Engineer: The target is a Peptidase propeptide and YPEB domain-containing protein from Thorsellia: MKTQFFPMLLVASLSILLPNTEVFAKKSEQEMVRDAVRRGEILPLKQILELVNAEFDGDIIEIELDEDDDEWVYEIKVLTPQNRILEIEIDARKGRILDVDHK

The starting binder, a nanobody numbered sequentially along its chain, is: EVKLVESGGGLVQPGGSLRLSCAASGSVSSLFAMGWYRQTPGKQRDLVADITTYGSTYYGDSVKGRFTISRDNTKNTVYLQMNSLKPEDTAVYYCYGRVGRSPDYWGQGTQVTVSS

Backbone model:
Amino acid sequence: MKTQFFPMLLVASLSILLPNTEVFAKKSEQEMVRDAVRRGEILPLKQILELVNAEFDGDIIEIELDEDDDEWVYEIKVLTPQNRILEIEIDARKGRILDVDHK
Amino acid sequence: EVKLVESGGGLVQPGGSLRLSCAASGSVSSLFAMGWYRQTPGKQRDLVADITTYGSTYYGDSVKGRFTISRDNTKNTVYLQMNSLKPEDTAVYYCYGRVGRSPDYWGQGTQVTVSS
Repeated sequence: MKTQFFPMLLVASLSILLPNTEVFAKKSEQEMVRDAVRRGEILPLKQILELVNAEFDGDIIEIELDEDDDEWVYEIKVLTPQNRILEIEIDARKGRILDVDHK
Repeated sequence: EVKLVESGGGLVQPGGSLRLSCAASGSVSSLFAMGWYRQTPGKQRDLVADITTYGSTYYGDSVKGRFTISRDNTKNTVYLQMNSLKPEDTAVYYCYGRVGRSPDYWGQGTQVTVSS
């Protein structure tokens, strides 16, 4: 009956002392990713890693998937052979590189 | 400021080819990516393809395999090679540039018409 709105980051936080607050079920990050991939809303991680390995030299040292302003974004850190860290943002729906930041 | 100038549009038969060019001038070192959107009357602009300063390319599903984007860094120019053109490709093609995630600069547009 009630429509829960997007964004679809459902946080399961039980607030025991808030009687008029709906309890939101929190999905694990793995469940959210799996569901989004099944619906075709984001690309599988393997495809994203293939893109990064093809375009950038170095070792992938961190992978995060975040929802930001109703967009799914992979944030990937690559340690380059020059011992610098690139932070790469990739549109998870399209596999498009959005930004690269040097650390 | 960045200025973008498109060229290469025109009339072509189905199955034909066209090559669009977009030359960038001004503060071009600030751009992270350049590419193309297209628009048919009454619709919003759709992303066709872009290419980053790292050489990474993206293509919309409807053009993948038929269109190729490339860049000449010495001329600050991007090219869109459009092969196997279909009537559905008829649109105004806009060059664009972005510093971040969203388009920041637009060209004037060039008409591409695919018709017998």

Analyst: All structures and binding effects here are computed rather than measured.

Engineer: In the binder's CDR2, Ser56 rests against the target's Ile97. In CDR3, Arg101 forms salt bridges with target Asp68 and Glu89 and lies against Leu98. Can Ser56Lys with Arg101His be regarded as beneficial?

Analyst: No, the pair is predicted to be very detrimental, with no reliable binding arrangement. Histidine is shorter and mostly uncharged, and lysine adds bulk beside Ile97. Either could be responsible, so the starting design remains the parent.

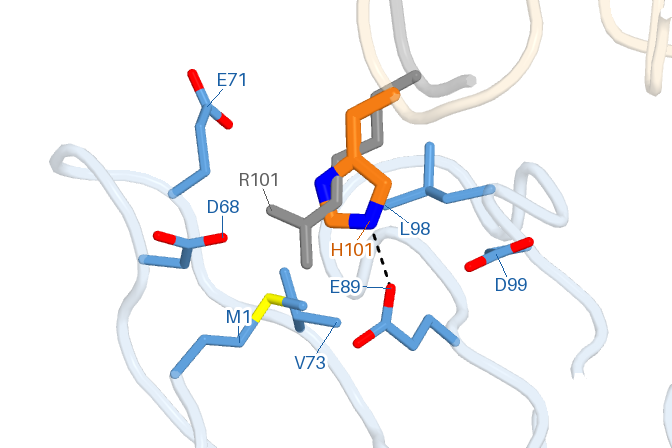
Arg101His near target Asp68, Glu89 and Leu98, with the old side chain gray, the new one orange and target residues blue. In every panel, a dashed line is a polar contact in that particular model; the discussion ignores those that don't recur across predictions.

Engineer: The binder's Phe32, in CDR1, covers the target strand from Ile97 to Val100. Suppose Phe32Tyr were introduced. What would happen?

Analyst: Predicted binding weakens sharply, and the placement becomes uncertain. Tyrosine adds only a hydroxyl, so this largely nonpolar spot may lack room or a hydrogen-bonding partner for it.

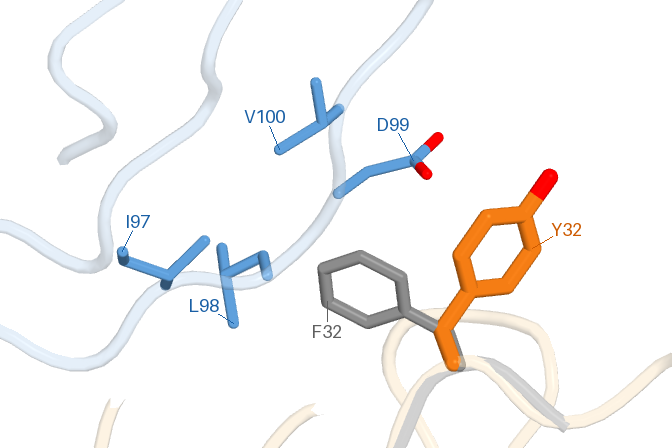
Phe32Tyr overlaid on the parent's pose, beside target Ile97 through Val100.

Engineer: Tyr58, in the binder's CDR2, lies against target Lys94 and Arg96. How does binding shift with Tyr58Arg?

Analyst: It shifts far downward in the prediction, with no dependable complex. A ring can lie along those long side chains, whereas arginine probably loses that fit and brings positive charge to an already positive patch.

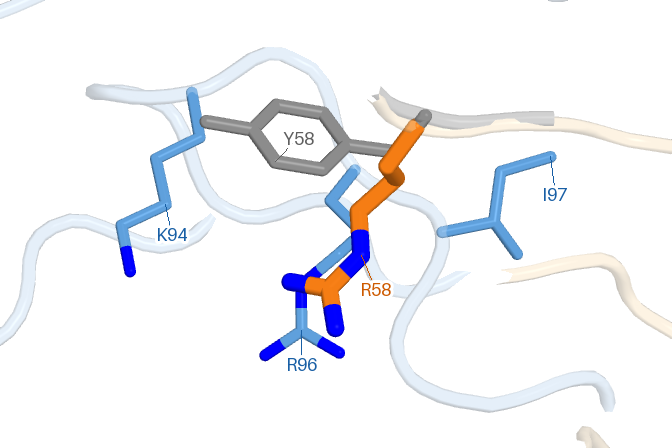
Tyr58Arg overlaid on the parent's pose, near target Lys94 and Arg96.

Engineer: Is Arg101Leu, replacing the binder's link to target Asp68, Glu89 and Leu98, harmful or helpful?

Analyst: Very harmful, as modelled, and the binder has no convincing position. Leucine might suit Leu98, but it offers the acidic residues neither charge nor a hydrogen bond, which is the likely cost.

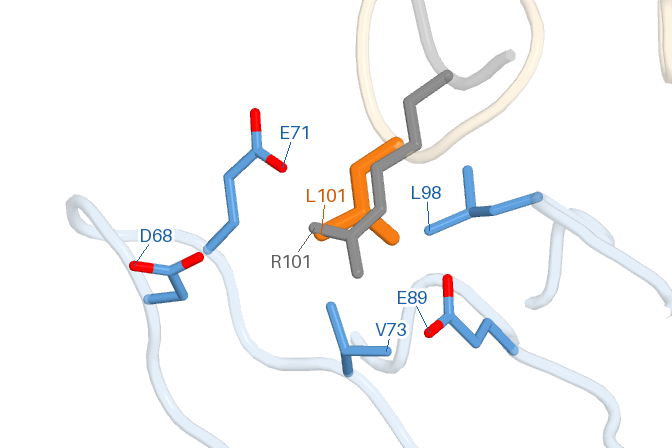
Arg101Leu near target Asp68, Glu89 and Leu98.

Engineer: In the binder's CDR2, Asp50 forms a salt bridge with target Arg96, while Tyr54 touches Phe56 and Val100 and hydrogen-bonds to His102. If Asp50Glu and Tyr54Gly were the only differences, would binding remain the same?

Analyst: No, it is predicted to increase, and this variant becomes the parent. Glu50 keeps the salt bridge. The Gly54 backbone and binder Thr52 now hydrogen-bond to target Glu55, though binder Phe32 leaves Leu98 and Asp99. Removing the ring may let the loop approach the helix carrying Glu55, or the longer acid may reach Arg96 more comfortably. Their contributions can't be separated.

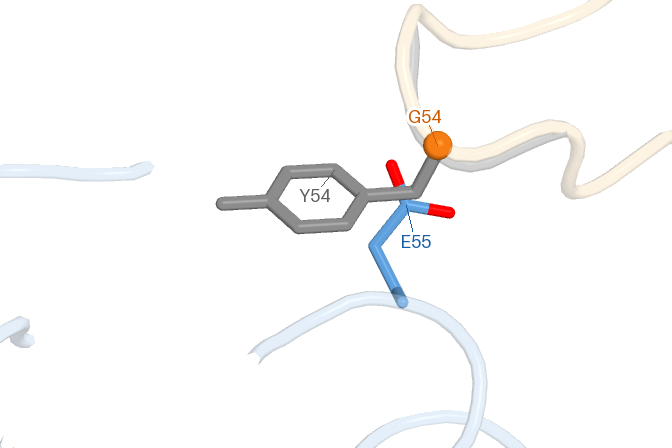
Tyr54Gly near target Glu55, with the old binder overlaid on the new pose.

Engineer: The binder's Gly54 and Ser56 both hydrogen-bond to target Glu55. Can Gly54Leu with Ser56Thr be considered beneficial?

Analyst: No, the prediction is detrimental, and the binder moves. Leu54 meets target Phe56 and Val100, and Thr56 meets Glu55 and Ile97, but the hydrogen bonds from positions 52, 54 and 56 to Glu55 disappear. The added packing apparently doesn't repay that loss.

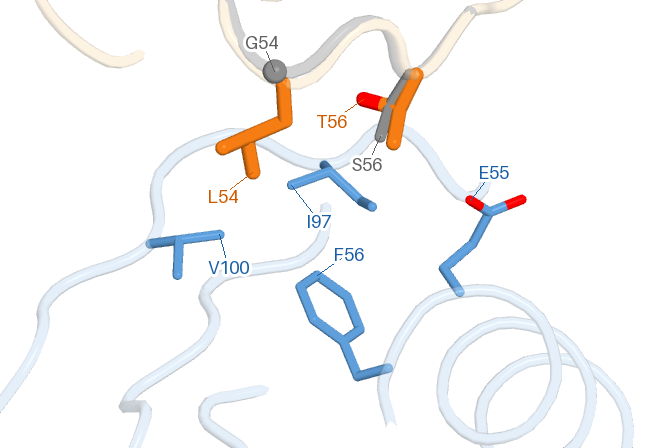
Gly54Leu and Ser56Thr near target Glu55, Phe56, Ile97 and Val100, with the old binder overlaid on the new pose.

Engineer: Suppose Tyr58Trp enlarged the binder's ring against target Lys94 and Arg96. What would happen?

Analyst: Binding would probably weaken. Tryptophan keeps that packing and adds a hydrogen bond to the Lys94 backbone, so the contacts don't explain the decline. The larger ring may simply fit less well.

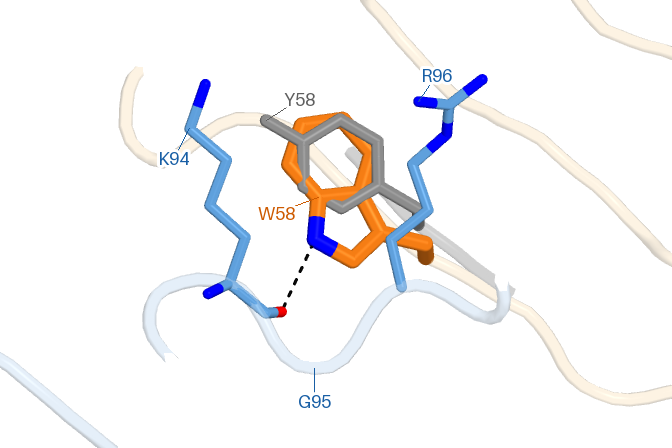
Tyr58Trp beside target Lys94, Gly95 and Arg96.

Engineer: In this parent, binder Arg101 pairs with target Glu89 and touches Leu98. How does binding shift with Arg101His alone?

Analyst: Downward, according to the prediction. Histidine rests on Leu98 and Asp99 but no longer engages Glu89. Losing that polar link with nothing to replace it is the likely reason.

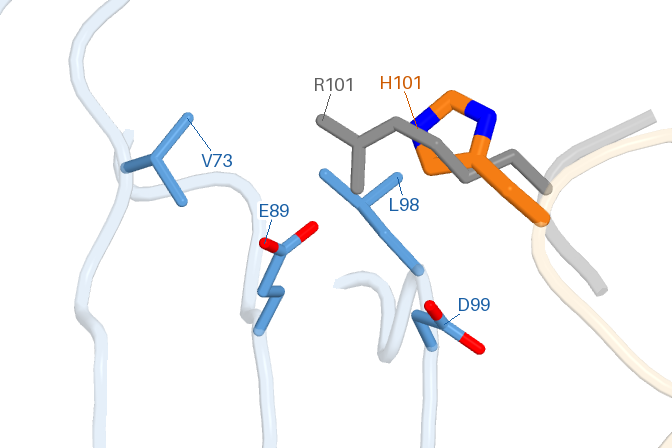
Arg101His near target Glu89, Leu98 and Asp99.

Engineer: Binder Glu50 pairs with target Arg96, which Tyr96 in the binder's CDR3 only grazes. Is Glu50Phe with Tyr96Met harmful or helpful?

Analyst: The pair is predicted to be very harmful, leaving no trustworthy arrangement. Phenylalanine removes the negative charge facing Arg96, a plausible cause, though the methionine may contribute too.

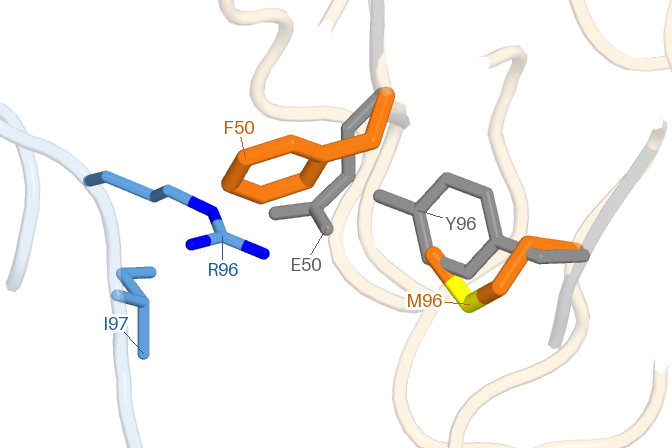
Glu50Phe and Tyr96Met overlaid on the parent's pose, near target Arg96 and Ile97.

Engineer: The binder's Gly54 backbone bonds to target Glu55, and Tyr58 leans on Lys94 and Arg96. With Gly54Ala and Tyr58Leu as the only differences, would binding remain the same?

Analyst: No, it is expected to fall steeply, and the complex becomes uncertain. Leucine lacks tyrosine's flat face, and alanine may restrict a backbone shape that glycine allows. Either could matter.

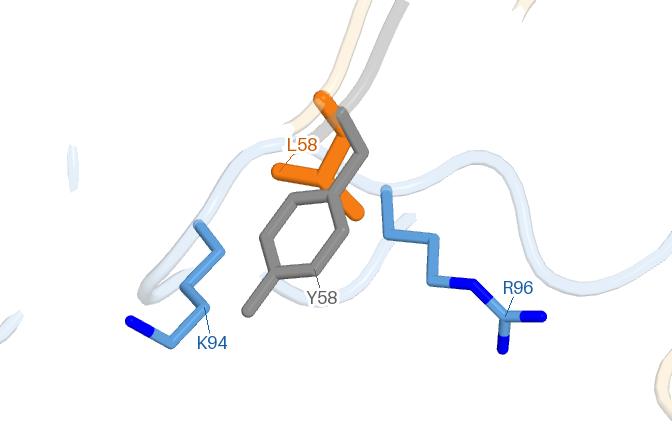
Tyr58Leu near target Lys94 and Arg96.

Engineer: Thr52, in the binder's CDR2, hydrogen-bonds to target Glu55. Can Thr52Arg be beneficial together with Tyr58Asn, at the contact with Lys94 and Arg96?

Analyst: No, the prediction is strongly detrimental, with no settled placement. Arginine could in principle pair with Glu55, but the ring at 58 is lost simultaneously, so this says little about position 52 itself.

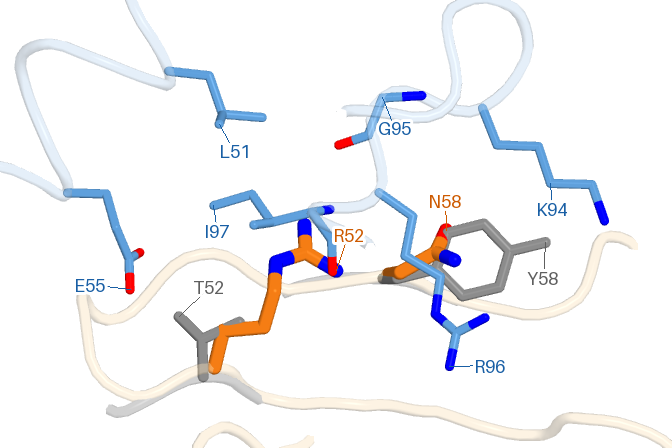
Thr52Arg and Tyr58Asn overlaid on the parent's pose, near target Glu55, Lys94 and Arg96.

Engineer: Binder Phe32 now contacts target Phe56, Ile97 and Val100, while Gly55 in CDR2 just brushes Glu55. Suppose Phe32Leu and Gly55Leu were introduced?

Analyst: Little change in binding is predicted, so the parent stays. Leu32 touches Ile97, Asp99 and Val100, Leu55 hardly meets the target, and binder Arg101 gains a backbone hydrogen bond with Leu98. Both substitutions could be neutral, or their effects could cancel.

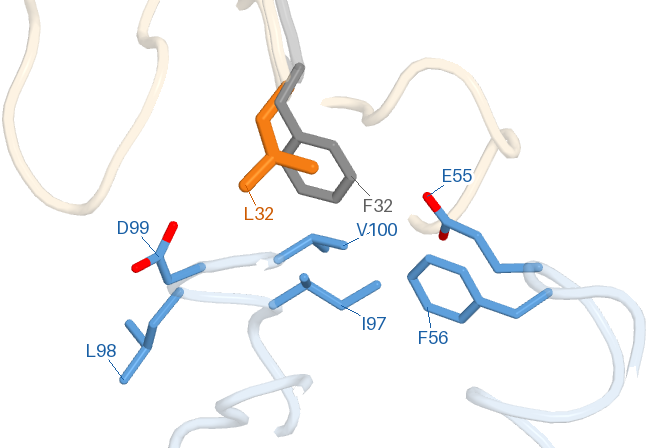
Phe32Leu near target Phe56, Ile97, Asp99 and Val100.

Engineer: The binder's Tyr96 makes only glancing contact with target Arg96. How does binding shift with Tyr96Asn?

Analyst: It shifts downward in the model. Asparagine has no lasting target contact, and the neighbors rearrange. Binder Tyr37 gains a hydrogen bond to Arg96, and Tyr58 one to the Gly95 backbone, but Tyr58 leaves Lys94 and Arg101 leaves Leu98. Tyr96 may therefore support the binding surface indirectly.

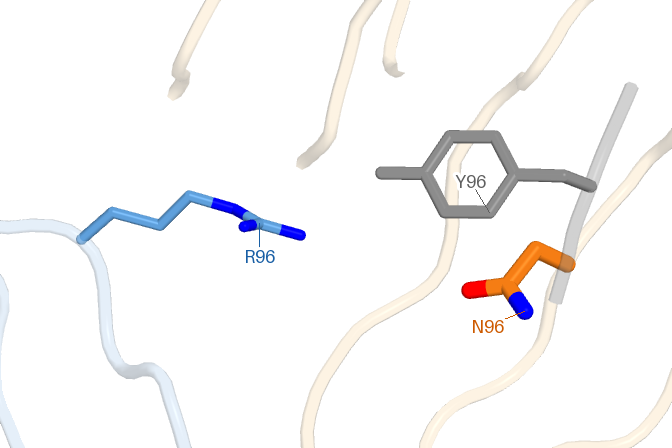
Tyr96Asn near target Arg96.

Engineer: Is Tyr58Asn alone, at the binder's contact with target Lys94 and Arg96, harmful or helpful?

Analyst: Very harmful by prediction, with no reliable complex. A small amide probably can't replace the ring's broad contact. This substitution could by itself account for the earlier result with Thr52Arg.

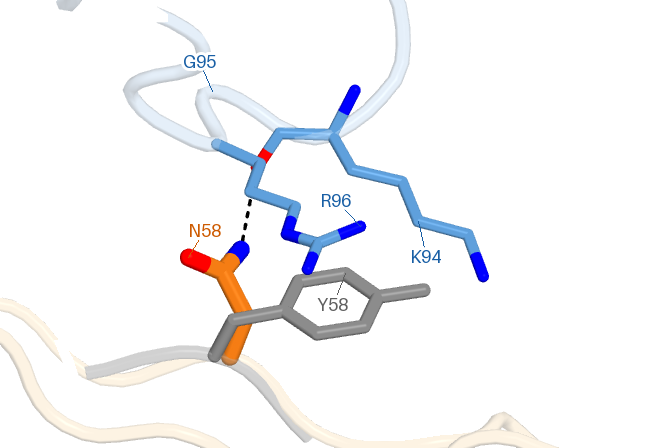
Tyr58Asn near target Lys94, Gly95 and Arg96.

Engineer: Binder Arg101 still reaches target Glu89 and Leu98. If Arg101Ser were the only difference, would binding remain the same?

Analyst: No, the computed binding decreases. Serine only skims Leu98 and Asp99. It is polar, but seems too short to reach Glu89 or provide much packing.

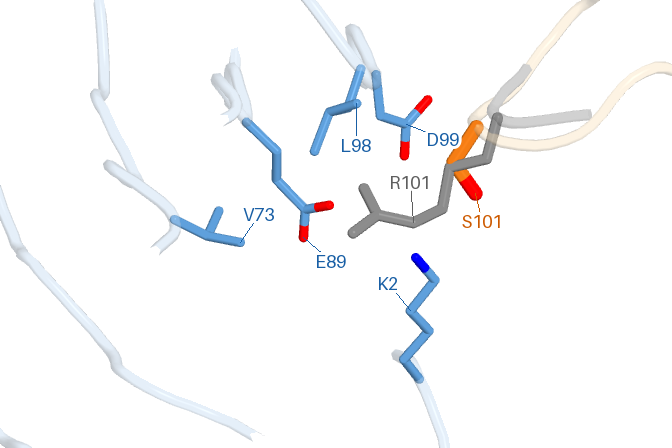
Arg101Ser near target Glu89, Leu98 and Asp99.

Engineer: Can Thr52Tyr, replacing a binder residue that hydrogen-bonds to target Glu55, be regarded as beneficial?

Analyst: Yes, it is predicted to be beneficial, and it becomes the parent. Tyrosine lies against Glu55 and Ile97 and hydrogen-bonds to the Ile97 backbone. Binder Gly55 gains a backbone hydrogen bond to Glu55, and Ser56 packs against that residue too. The ring likely fills space between the target's helix and strand, tying the loop to both.

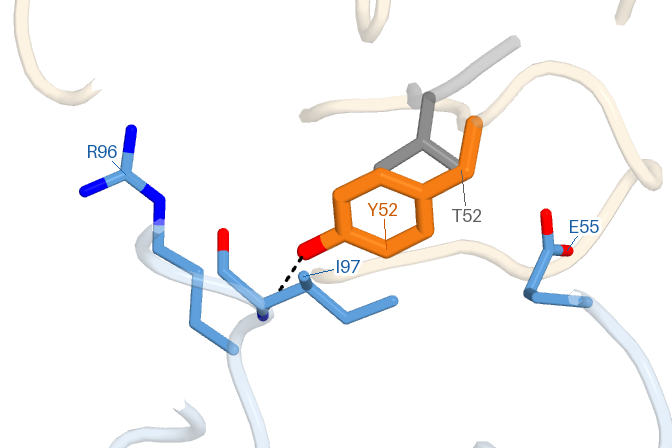
Thr52Tyr near target Glu55, Arg96 and Ile97.

Engineer: In this parent, binder Phe32 rests on target Ile97 and Val100. Suppose Phe32Leu were introduced alone?

Analyst: Binding would likely improve, and this variant is the new parent. Leu32 contacts Ile97 and Asp99. Binder Arg101 leaves Asp99 but gains a salt bridge with Glu71 and a backbone hydrogen bond with Leu98. A smaller nonpolar side chain may let CDR3 settle against the strand. The earlier neutral result included Gly55Leu and lacked Tyr52, and either difference could matter.

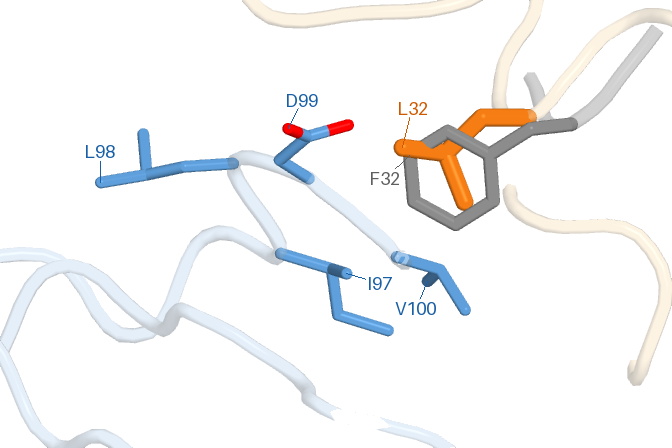
Phe32Leu beside target Ile97 through Val100.

Engineer: Binder Glu50 pairs with target Arg96, while Arg101 pairs with Glu71 and Glu89 and holds Leu98 through packing and a backbone bond. How does binding shift with Glu50Asn and Arg101Asp?

Analyst: Far downward, as predicted, with no credible placement. Asparagine gives up the charge facing Arg96, and aspartate puts negative charge near the glutamates. Both plausibly hurt, in unknown proportions.

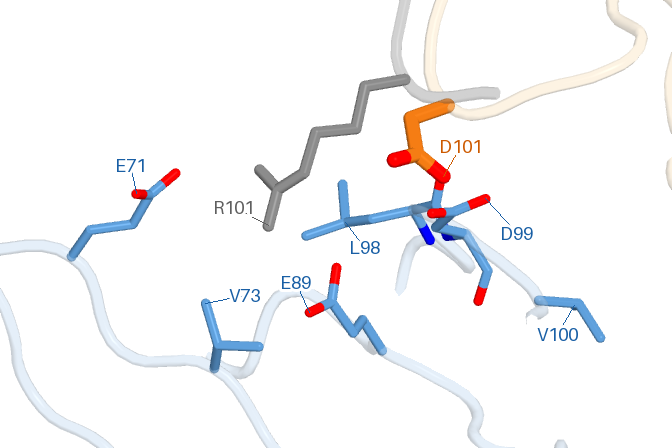
Arg101Asp overlaid on the parent's pose, near target Glu71, Glu89 and Leu98.

Engineer: With binder Arg101 making those same contacts to Glu71, Glu89 and Leu98, is Arg101His harmful or helpful on this parent?

Analyst: Neither; the prediction is roughly neutral, and the parent is kept. Histidine loses the salt bridges but hydrogen-bonds to Glu89, keeps the backbone bond with Leu98, and packs against Leu98 and Asp99. When it was detrimental on its own earlier, it made neither hydrogen bond, so its surroundings appear to determine whether it can stand in for arginine.

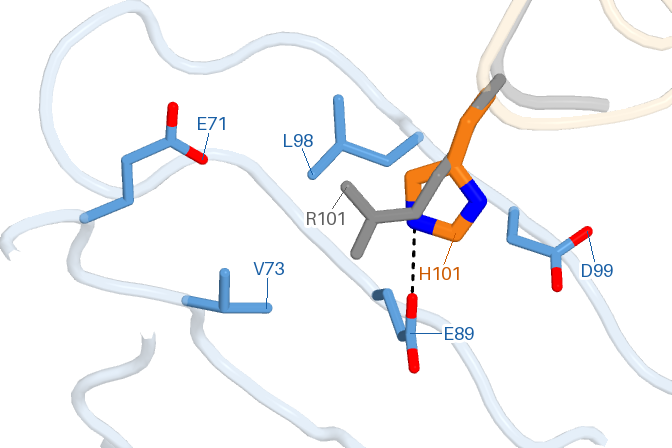
Arg101His near target Glu71, Glu89, Leu98 and Asp99.

Engineer: Which design is best overall?

Analyst: The one carrying Phe32Leu, Asp50Glu, Thr52Tyr and Tyr54Gly. It is predicted to bind far better than the start, with a confidently modelled interface: EVKLVESGGGLVQPGGSLRLSCAASGSVSSLLAMGWYRQTPGKQRDLVAEIYTGGSTYYGDSVKGRFTISRDNTKNTVYLQMNSLKPEDTAVYYCYGRVGRSPDYWGQGTQVTVSS

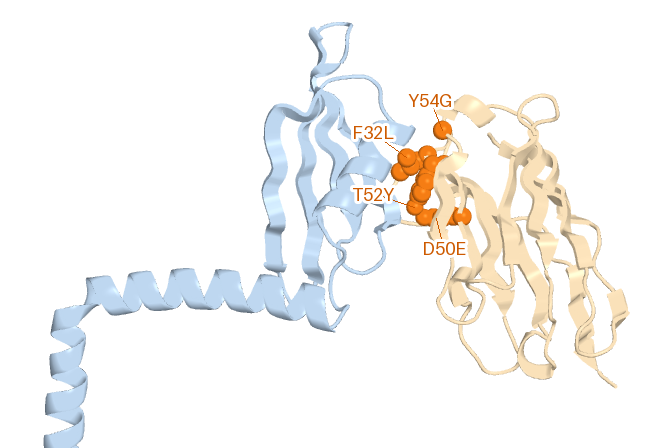
The final complex, with the target pale blue, the binder pale orange and the side chains that differ from the start as orange spheres.

Engineer: What does this target want from a binder?

Analyst: The predictions favor a binder that grips the strand around target Arg96 through Asp99 and the neighboring helix at Glu55. Binder Tyr52 spans the two, contacting Leu51, Glu55 and Ile97. Small residues at binder positions 54 to 56 hydrogen-bond to Glu55, largely through their backbones, and leucine suits position 32, beside Ile97.

Target Arg96 is met by an acid at binder position 50 and by Tyr58, which also covers Lys94. Binder Leu47 touches Arg96 too, and Arg98 bonds to the backbone of Ile97 and Leu98, though neither is varied here. Binder position 101 favors a side chain that can engage Glu89, with arginine the most consistent choice.

The predictions argue against replacing Tyr58, even with tryptophan, and against tyrosine at 32, asparagine at 96, or leucine or serine at 101. Removing the acid at 50, enlarging Gly54 and putting an acid at 101 also look unfavorable, although that evidence comes only from paired substitutions.